The target is human Oncostatin-M-specific receptor subunit beta, specifically a fibronectin type-III domain.

Target sequence: PSDNPHVLVDTLTSHSFTLSWKDYSTESQPGFIQGYHVYLKSKARQCHPRFEKAVLSDGSECCKYKIDNPEEKALIVDNLKPESFYEFFITPFTSAGEGPSATFTKVTTPDE

Starting binder sequence: NGVSLRMRRERQGGRLFFRITFRNAIYAFTPRTARRKLREIRRDIREAARAGRISEAEARRLLRELEEIARIIEEAFEAEAQ

Structure prediction before any mutation:
Amino acid sequence: PSDNPHVLVDTLTSHSFTLSWKDYSTESQPGFIQGYHVYLKSKARQCHPRFEKAVLSDGSECCKYKIDNPEEKALIVDNLKPESFYEFFITPFTSAGEGPSATFTKVTTPDE
Amino acid sequence: NGVSLRMRRERQGGRLFFRITFRNAIYAFTPRTARRKLREIRRDIREAARAGRISEAEARRLLRELEEIARIIEEAFEAEAQ
């Protein structure tokens, strides 16, 4: 794939946020999308449950969650700390591999 | 292309907070932290201009918009306290 989804942060609390995204233009992502990779960074040493450690192309560590269903276009990220910084991007994948890295979206959780 | 600030009023469990989006960043805050977050947003707008990610004219416009947003937020919090 050659493009990344436009991601919305829908519900945002001191301890969670919900990510959602919509269909991509098929002209920029040839082949059938099989699912999505959600990359998440934080200051925590261990990844959020369901996420696994991954290494980005620049060598930095990150946490990755695989959604192996092209119709599943939302993810709740919970167990977050208040007043904390999180960064994420989402990229689709096909049998040919995953799409490009995107500019991270930055989110700060509100205080309690 | 155009650069904007987006502000949303949010309410969860009776708590009022605000969300402001500037470029790829989302800032969320309550009355307790609002002044600090607004200072952070001002700083980030100025830094984006210094780094060339937005123009100086865009930065001046966004700073004016943010001050209007700040007044709205302050009034909303005062109304909630009554």
């Amino acid at each position: 794939p050659s493009d990344n989804p436009h991601v919305l942060v829908d519900t945002l609390t001191s301890h969670s946020f919900t990510l959602s995204w919509k269909d991509y233009s098929t002209e920029s992502q040839p082949g059938f999308i099989q699912g999505y990779h959600v990359y998440l960074k934080s200051k925590a040493r261990q990844c959020h449950p369901r996420f696994e450690k991954a290494v980005l192309s620049d060598g930095s560590e990150c946490c990755k969650y695989k959604i192996d269903n092209p119709e599943e276009k939302a993810l709740i990220v919970d167990n977050l700390k208040p007043e904390s910084f999180y960064e994420f991007f989402i990229t689709p994948f096909t049998s040919a591999g995953e799409g490009p890295s995107a500019t991270f979206t930055k989110v700060t959780t509100p205080d309690e | 292309n155009g650069v904007s600030l987006r502000m949303r009023r949010e309410r969860q469990g009776g708590r009022l907070f605000f969300r402001i989006t500037f470029r790829n960043a989302i800032y969320a805050f309550t009355p307790r932290t609002a002044r600090r977050k607004l200072r952070e947003i001002r700083r980030d707008i100025r830094e984006a201009a210094r780094a060339g990610r937005i123009s100086e004219a865009e930065a001046r416009r966004l700073l004016r918009e943010l001050e209007e947003i700040a007044r709205i937020i302050e009034e909303a919090f005062e109304a909630e306290a009554q």

Every structure and every effect on binding described here is predicted by a model, not measured.

The first variant carries R19L, in the binder's second strand, and scores far below the starting design, which remains the parent. The arginine hydrogen-bonds to the backbone of target V9 and D10 and lies against target L12. With leucine there, the model cannot place the binder reliably. A leucine side chain is shorter and has no hydrogen-bond donors, so the loss of those bonds is a likely cause.

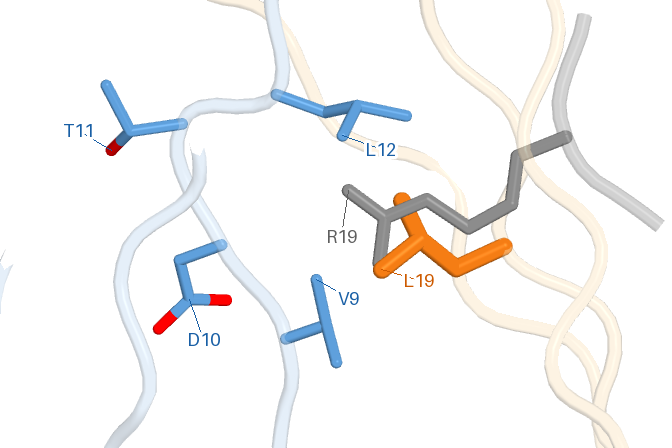
R19L beside target V9, D10, T11 and L12, with the old side chain in gray, the new one in orange and target residues in blue. In every panel, a dashed line is a polar contact in that particular model; the text goes by what most predictions agree on, which may be fewer bonds.

I26M, in the binder's third strand, also scores far below the parent. I26 pairs its backbone with those of target K106 and T108, while its side chain rests on target V9 and V107. The variant has no dependable binding position. Methionine is hydrophobic too, which suggests that shape matters: isoleucine is branched next to the backbone, a feature that favors strands.

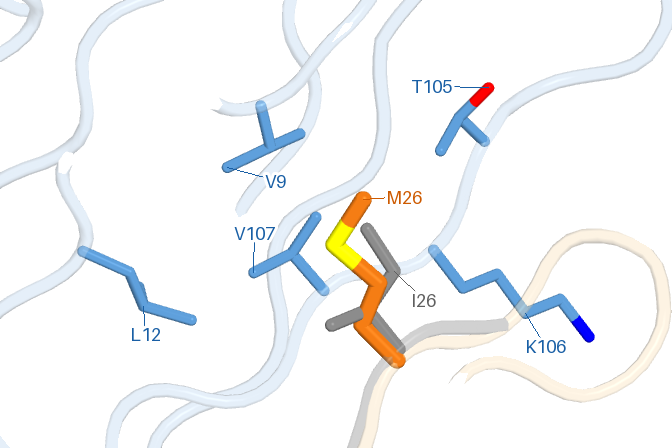
I26M laid onto the parent's pose, among target V9, L12, K106 and V107.

Farther along the same strand, A28R gives a variant that scores far below the parent. The alanine's methyl group sits against target L12 and P110, and with arginine the arrangement of the complex becomes uncertain. A long, charged side chain probably finds neither room nor a polar partner between these nonpolar residues.

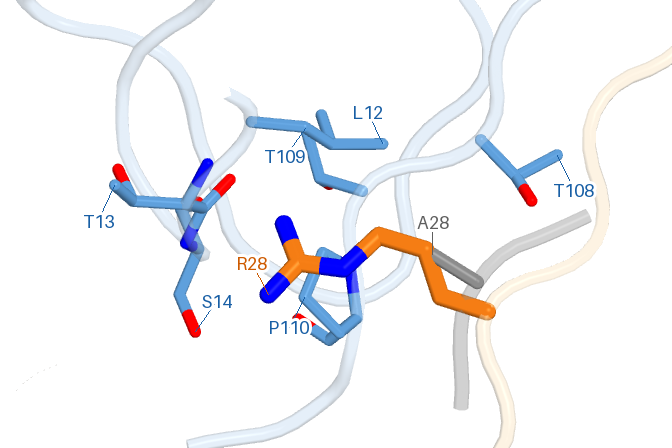
A28R laid onto the parent's pose, near target L12, T13, T108 and P110.

With I26N, the design scores far below the parent. No reliable complex emerges to show what becomes of the isoleucine's contacts. Asparagine could in principle keep the backbone pairing, but it brings a polar amide to target V9 and V107 and is a poor strand former. Either property could account for the drop.

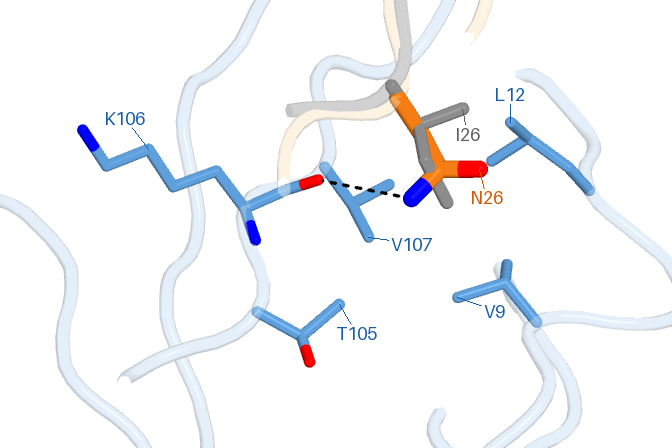
I26N with target V9, L12, T105, K106 and V107.

The edit N24I, in the loop before the binder's third strand, scores far below the parent. N24 touches target T103, hydrogen-bonds to the backbone of target F104 and pairs its own backbone with target K106. The variant's placement is unresolved. Isoleucine lacks the amide for the bond to F104, and it may also fit the turn less well than asparagine.

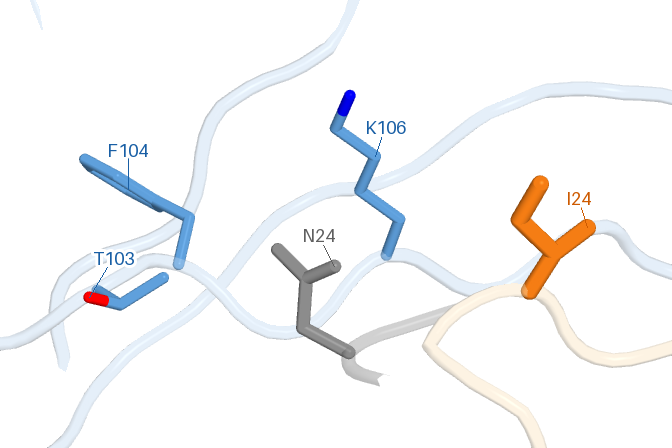
N24I laid onto the parent's pose, next to target T103, F104 and K106.

R32E reverses a charge in the loop after the third strand, and the variant scores far below the parent. Binder R32 forms salt bridges with target E83 and D111, whereas the glutamate variant has no settled place on the target. The likely explanation is electrostatic, since a carboxylate here would be repelled by the same acidic residues that attract arginine.

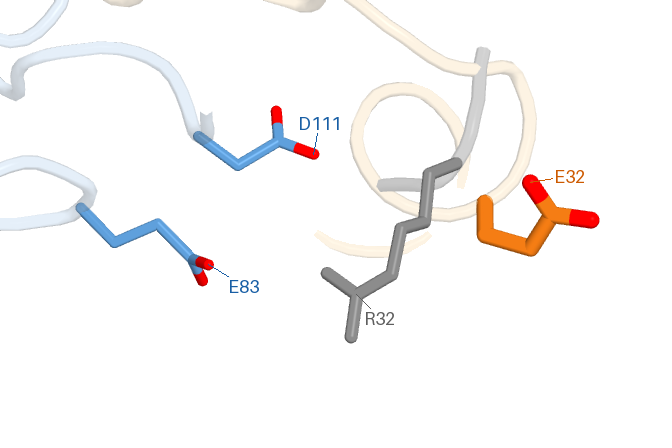
R32E laid onto the parent's pose, with target E83 and D111.

A25G, in the third strand, scores below the parent. Alanine only grazes target K106, and glycine does the same, so the contacts do not explain the difference. One possibility is that glycine's flexibility loosens the backbone between binder N24 and I26, both of which pair with the target.

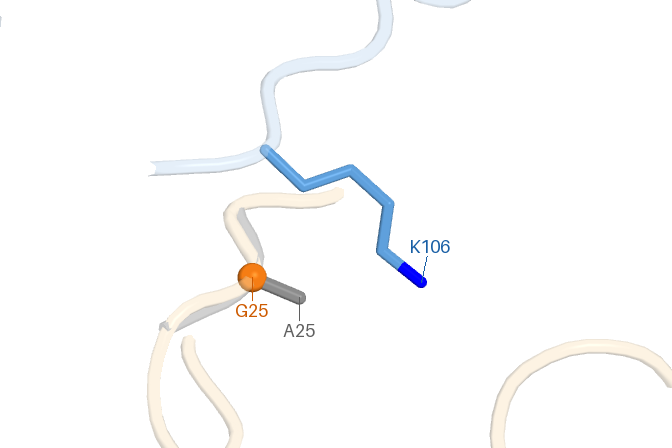
A25G beside target K106.

The next variant combines Q12S, in the first strand, with A28L, and scores below the parent. At binder position 12, contact with target T13 gives way to a hydrogen bond to the backbone of target L12. Binder L28 keeps the contact with target P110 and makes a backbone hydrogen bond to target T108, but lacks alanine's contact with target L12.

Nearby, binder R15 gains a hydrogen bond to target S14, while binder R19 loses its bond to target D10 and its contact with target L12. The bulkier leucine may be shifting this part of the interface, although the effects of the two edits cannot be separated.

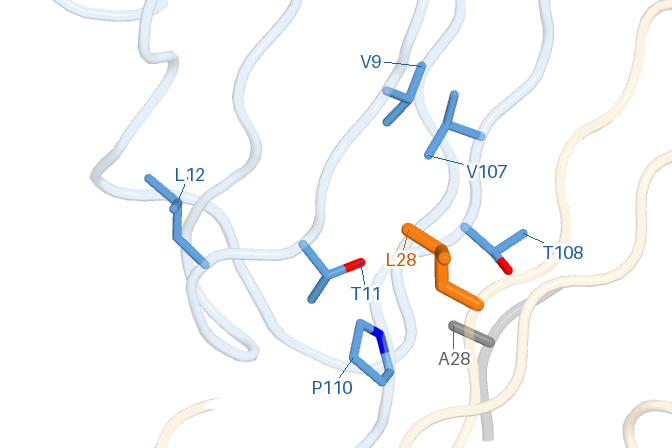
A28L among target V9, L12, V107, T108 and P110.

Together, T33K and E56R score far below the parent. Binder T33, in the loop before the first helix, lies against target D111 and hydrogen-bonds to it. Binder E56, in the second helix, has no lasting contact with the target. The variant cannot be positioned with confidence. T33K is the more obvious suspect because it alters a direct contact, but E56R may contribute.

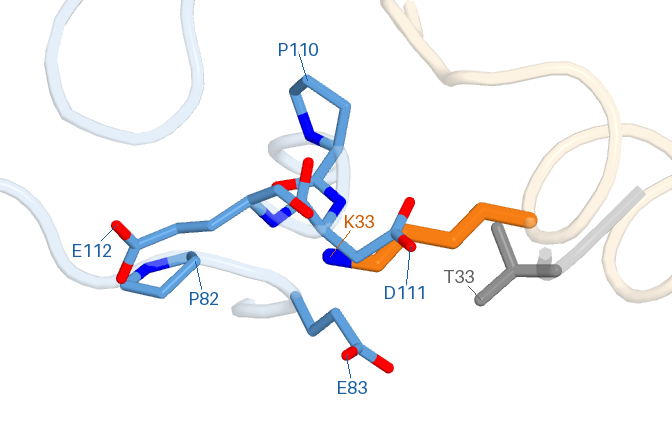
T33K laid onto the parent's pose, near target E83, P110, D111 and E112.

Pairing T30S with T33K likewise scores far below the parent. Both binder threonines touch and hydrogen-bond to target D111, and T30 adds a bond from its backbone. Again no trustworthy complex is predicted. Sharing T33K with the previous variant points toward the lysine, although neither variant tests it alone, and the effect of T30S remains unknown.

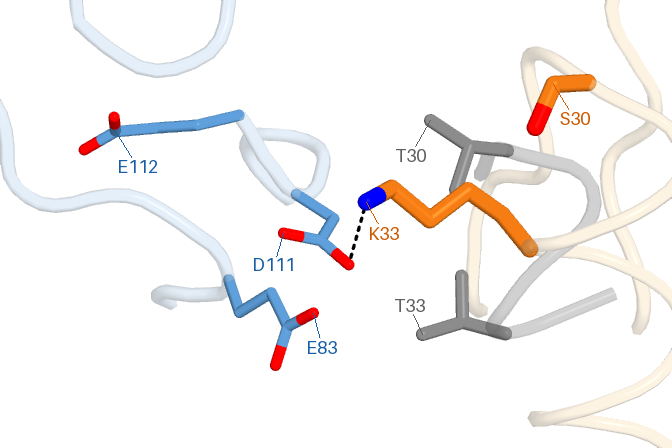
T30S and T33K with target E83, D111 and E112.

L62A, in the binder's second helix, scores above the parent. Neither leucine nor alanine makes a consistent contact with the target, so the interface offers no explanation. The smaller side chain might change how the helix settles against the rest of the binder. L62A is carried forward, and this variant becomes the parent.

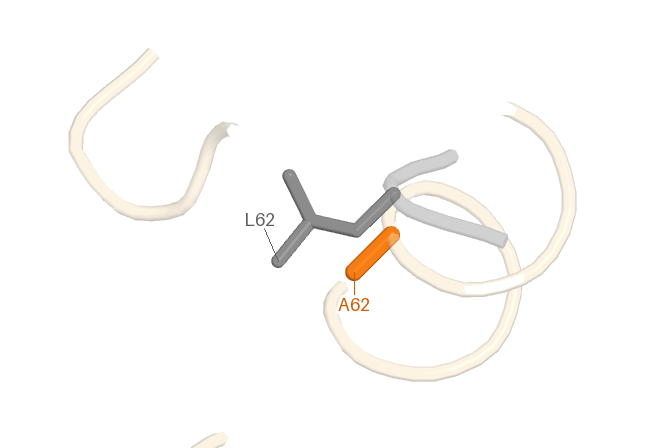
L62A, with no target residue close enough to be drawn.

On this background, T33R scores far below the parent. The threonine's hydroxyl, which bonds to target D111, is gone, and the model finds no convincing way to seat the binder. Here the change at position 33 stands alone. A positive charge might seem a good match for aspartate, but the results with arginine and lysine suggest that a short side chain with the right hydrogen-bond geometry matters more.

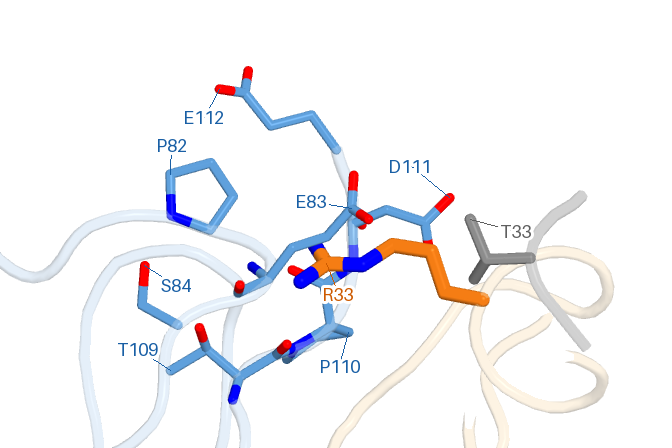
T33R laid onto the parent's pose, near target E83, S84, P110 and D111.

The variant with A25H scores above the parent. Where alanine only brushes target K106, histidine lies against both K106 and F85 of the target and hydrogen-bonds to target T108. Its ring offers a flat surface as well as polar nitrogens, which plausibly suits this mix of aromatic and polar neighbors. The new parent carries A25H along with L62A.

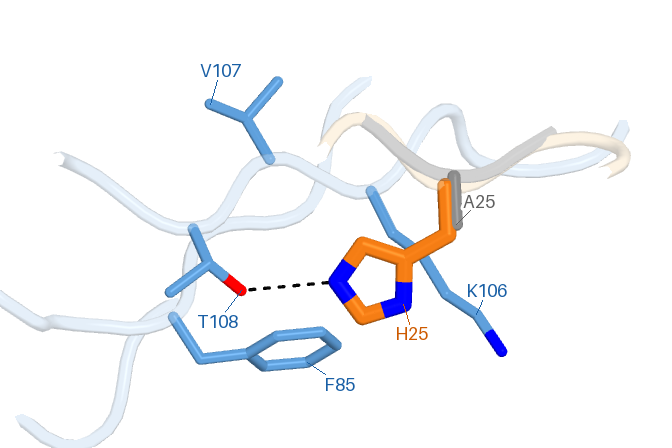
A25H with target F85, K106, V107 and T108.

E10I, in the binder's first strand, scores about level with the parent. Neither side chain engages the target steadily. Binder R19 loses its contact with target L12 at no evident cost, which hints that this contact is a minor part of the arginine's role. The edit is not kept.

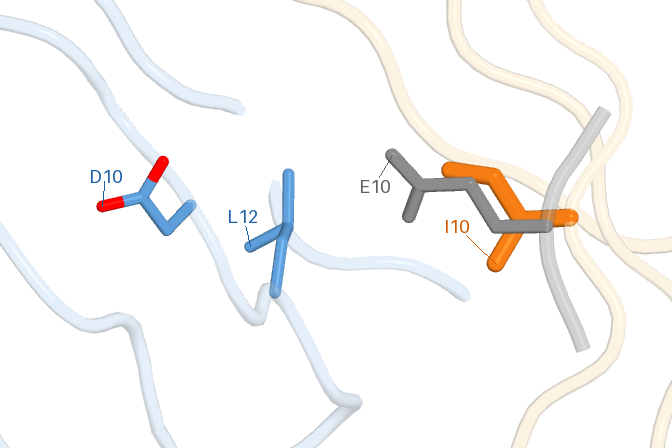
Binder edit E10I near target D10 and L12.

Q12R and K37R, made together, score above the parent. Binder R12 retains the glutamine's contact with target T13 and adds a hydrogen bond to the backbone of target L12. In the first helix, binder R37 rests against target T108, which the lysine hardly reaches. Arginine's length and broad guanidinium group could help at either site, so neither edit can take the credit alone. Both join A25H and L62A in the parent.

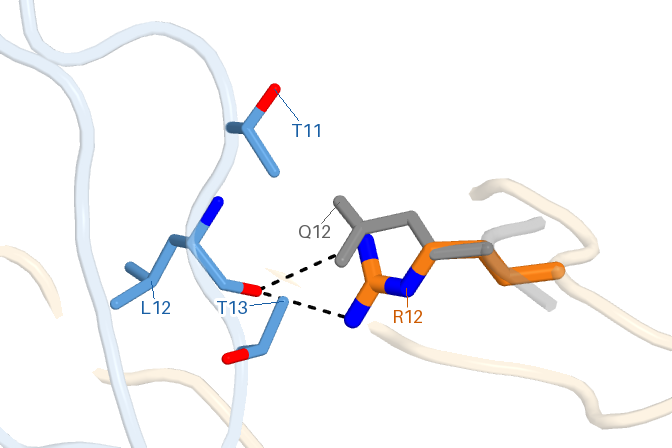
Binder edit Q12R beside target T11, L12 and T13.

Made again on this parent, R19L scores below it. The hydrogen bonds to the backbone of target V9 and D10 disappear, and leucine makes only glancing contact with target L12. This time the binder keeps a defined position and the penalty is smaller. The edits gathered since the start appear to make the design more tolerant, though arginine is still preferred and stays.

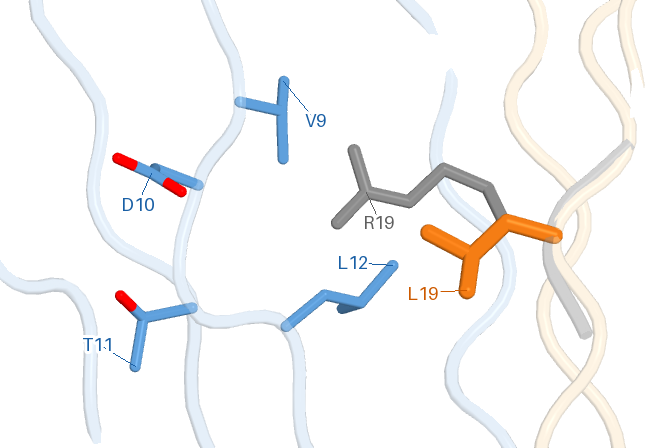
R19L with target V9, D10, T11 and L12.

F29Y adds a hydroxyl to a ring in the third strand, and scores far below the parent. Phenylalanine lightly touches target P110 and D111, and tyrosine is just as marginal against target T108 and P110. The neighbors change, however: binder T30 loses its backbone hydrogen bond to target D111, and binder R19 its contact with target L12. The hydroxyl may therefore act indirectly, by displacing the loop that holds D111.

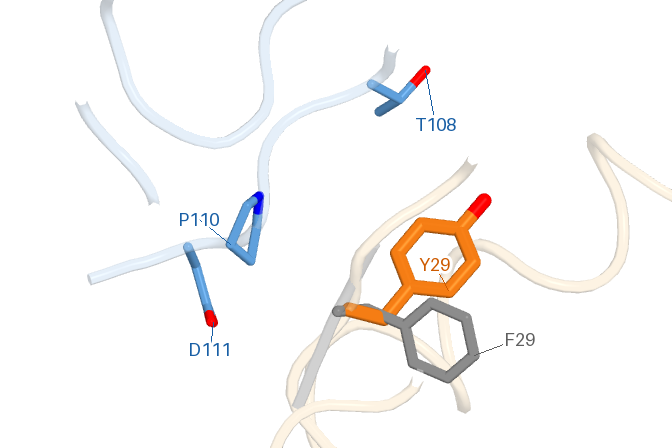
F29Y near target T108, P110 and D111.

With A28S, the design scores about the same as the parent. Serine preserves the contacts with target L12 and P110, as well as the backbone pairing with target T108 that alanine makes in this parent. A small hydroxyl seems to fit without adding anything, and alanine is retained.

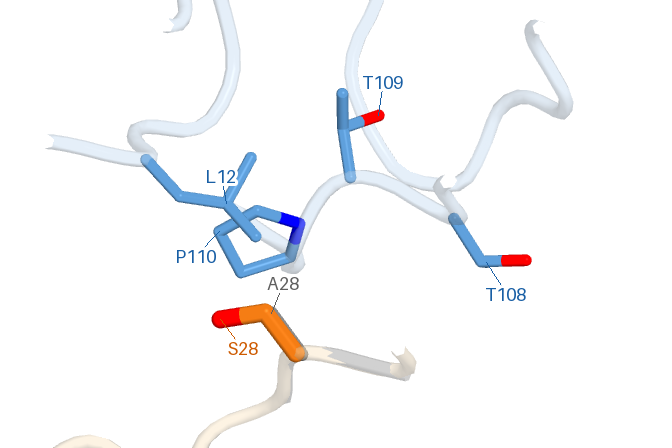
A28S among target L12, T108, T109 and P110.

At the same position, A28V scores below the parent. Valine also keeps the contacts with target L12 and P110 and the pairing with target T108, while binder R19 loses touch with target L12. That loss is harmless in the E10I variant, so it is unlikely to be the whole explanation. Taken with serine, leucine and arginine, valine suggests that position 28 has room only for a small side chain.

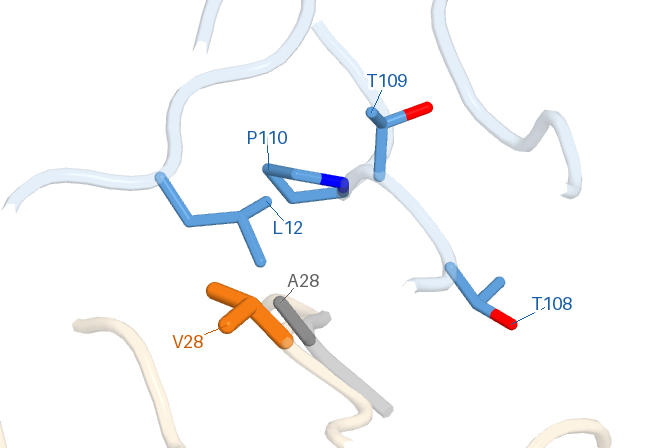
A28V among target L12, T108, T109 and P110.

The best design overall carries Q12R, A25H, K37R and L62A. It scores far above the starting design, and its interface is predicted with confidence.

Final binder sequence: NGVSLRMRRERRGGRLFFRITFRNHIYAFTPRTARRRLREIRRDIREAARAGRISEAEARRALRELEEIARIIEEAFEAEAQ

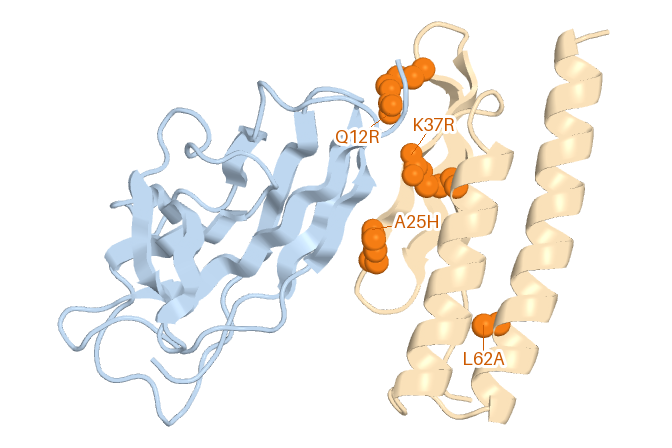
The whole final complex, with the target in pale blue, the binder in pale orange and the side chains that differ from the start as orange spheres.

Against this target, the predictions favor a binder that pairs its backbone with target K106 and T108, using binder positions 24, 26 and 28. Along that stretch they favor asparagine at 24, bonding to the backbone of target F104, and histidine at 25, reaching target F85, K106 and T108. Position 26 does best with the branched, hydrophobic isoleucine over target V9 and V107. Position 28 calls for a small residue, alanine or serine, against target L12 and P110.

Polar contacts flank this strand. At the target's acidic E83 and D111, the favored design has short hydrogen-bonding threonines at binder positions 30 and 33 and salt-bridging arginines at 32 and 36, although only 32 and 33 are tested singly. Along target V9 to T13, the predictions favor binder R19 as a donor to the exposed backbone. Binder R12 and R37 are favored as a pair, and binder A62 helps for reasons the contacts do not reveal.

The changes to avoid, because they are predicted to weaken binding, are leucine at binder position 19, isoleucine at 24, glycine at 25, methionine or asparagine at 26, a side chain larger than serine at 28, tyrosine in place of phenylalanine at 29, a negative charge at 32 and a long basic residue at 33.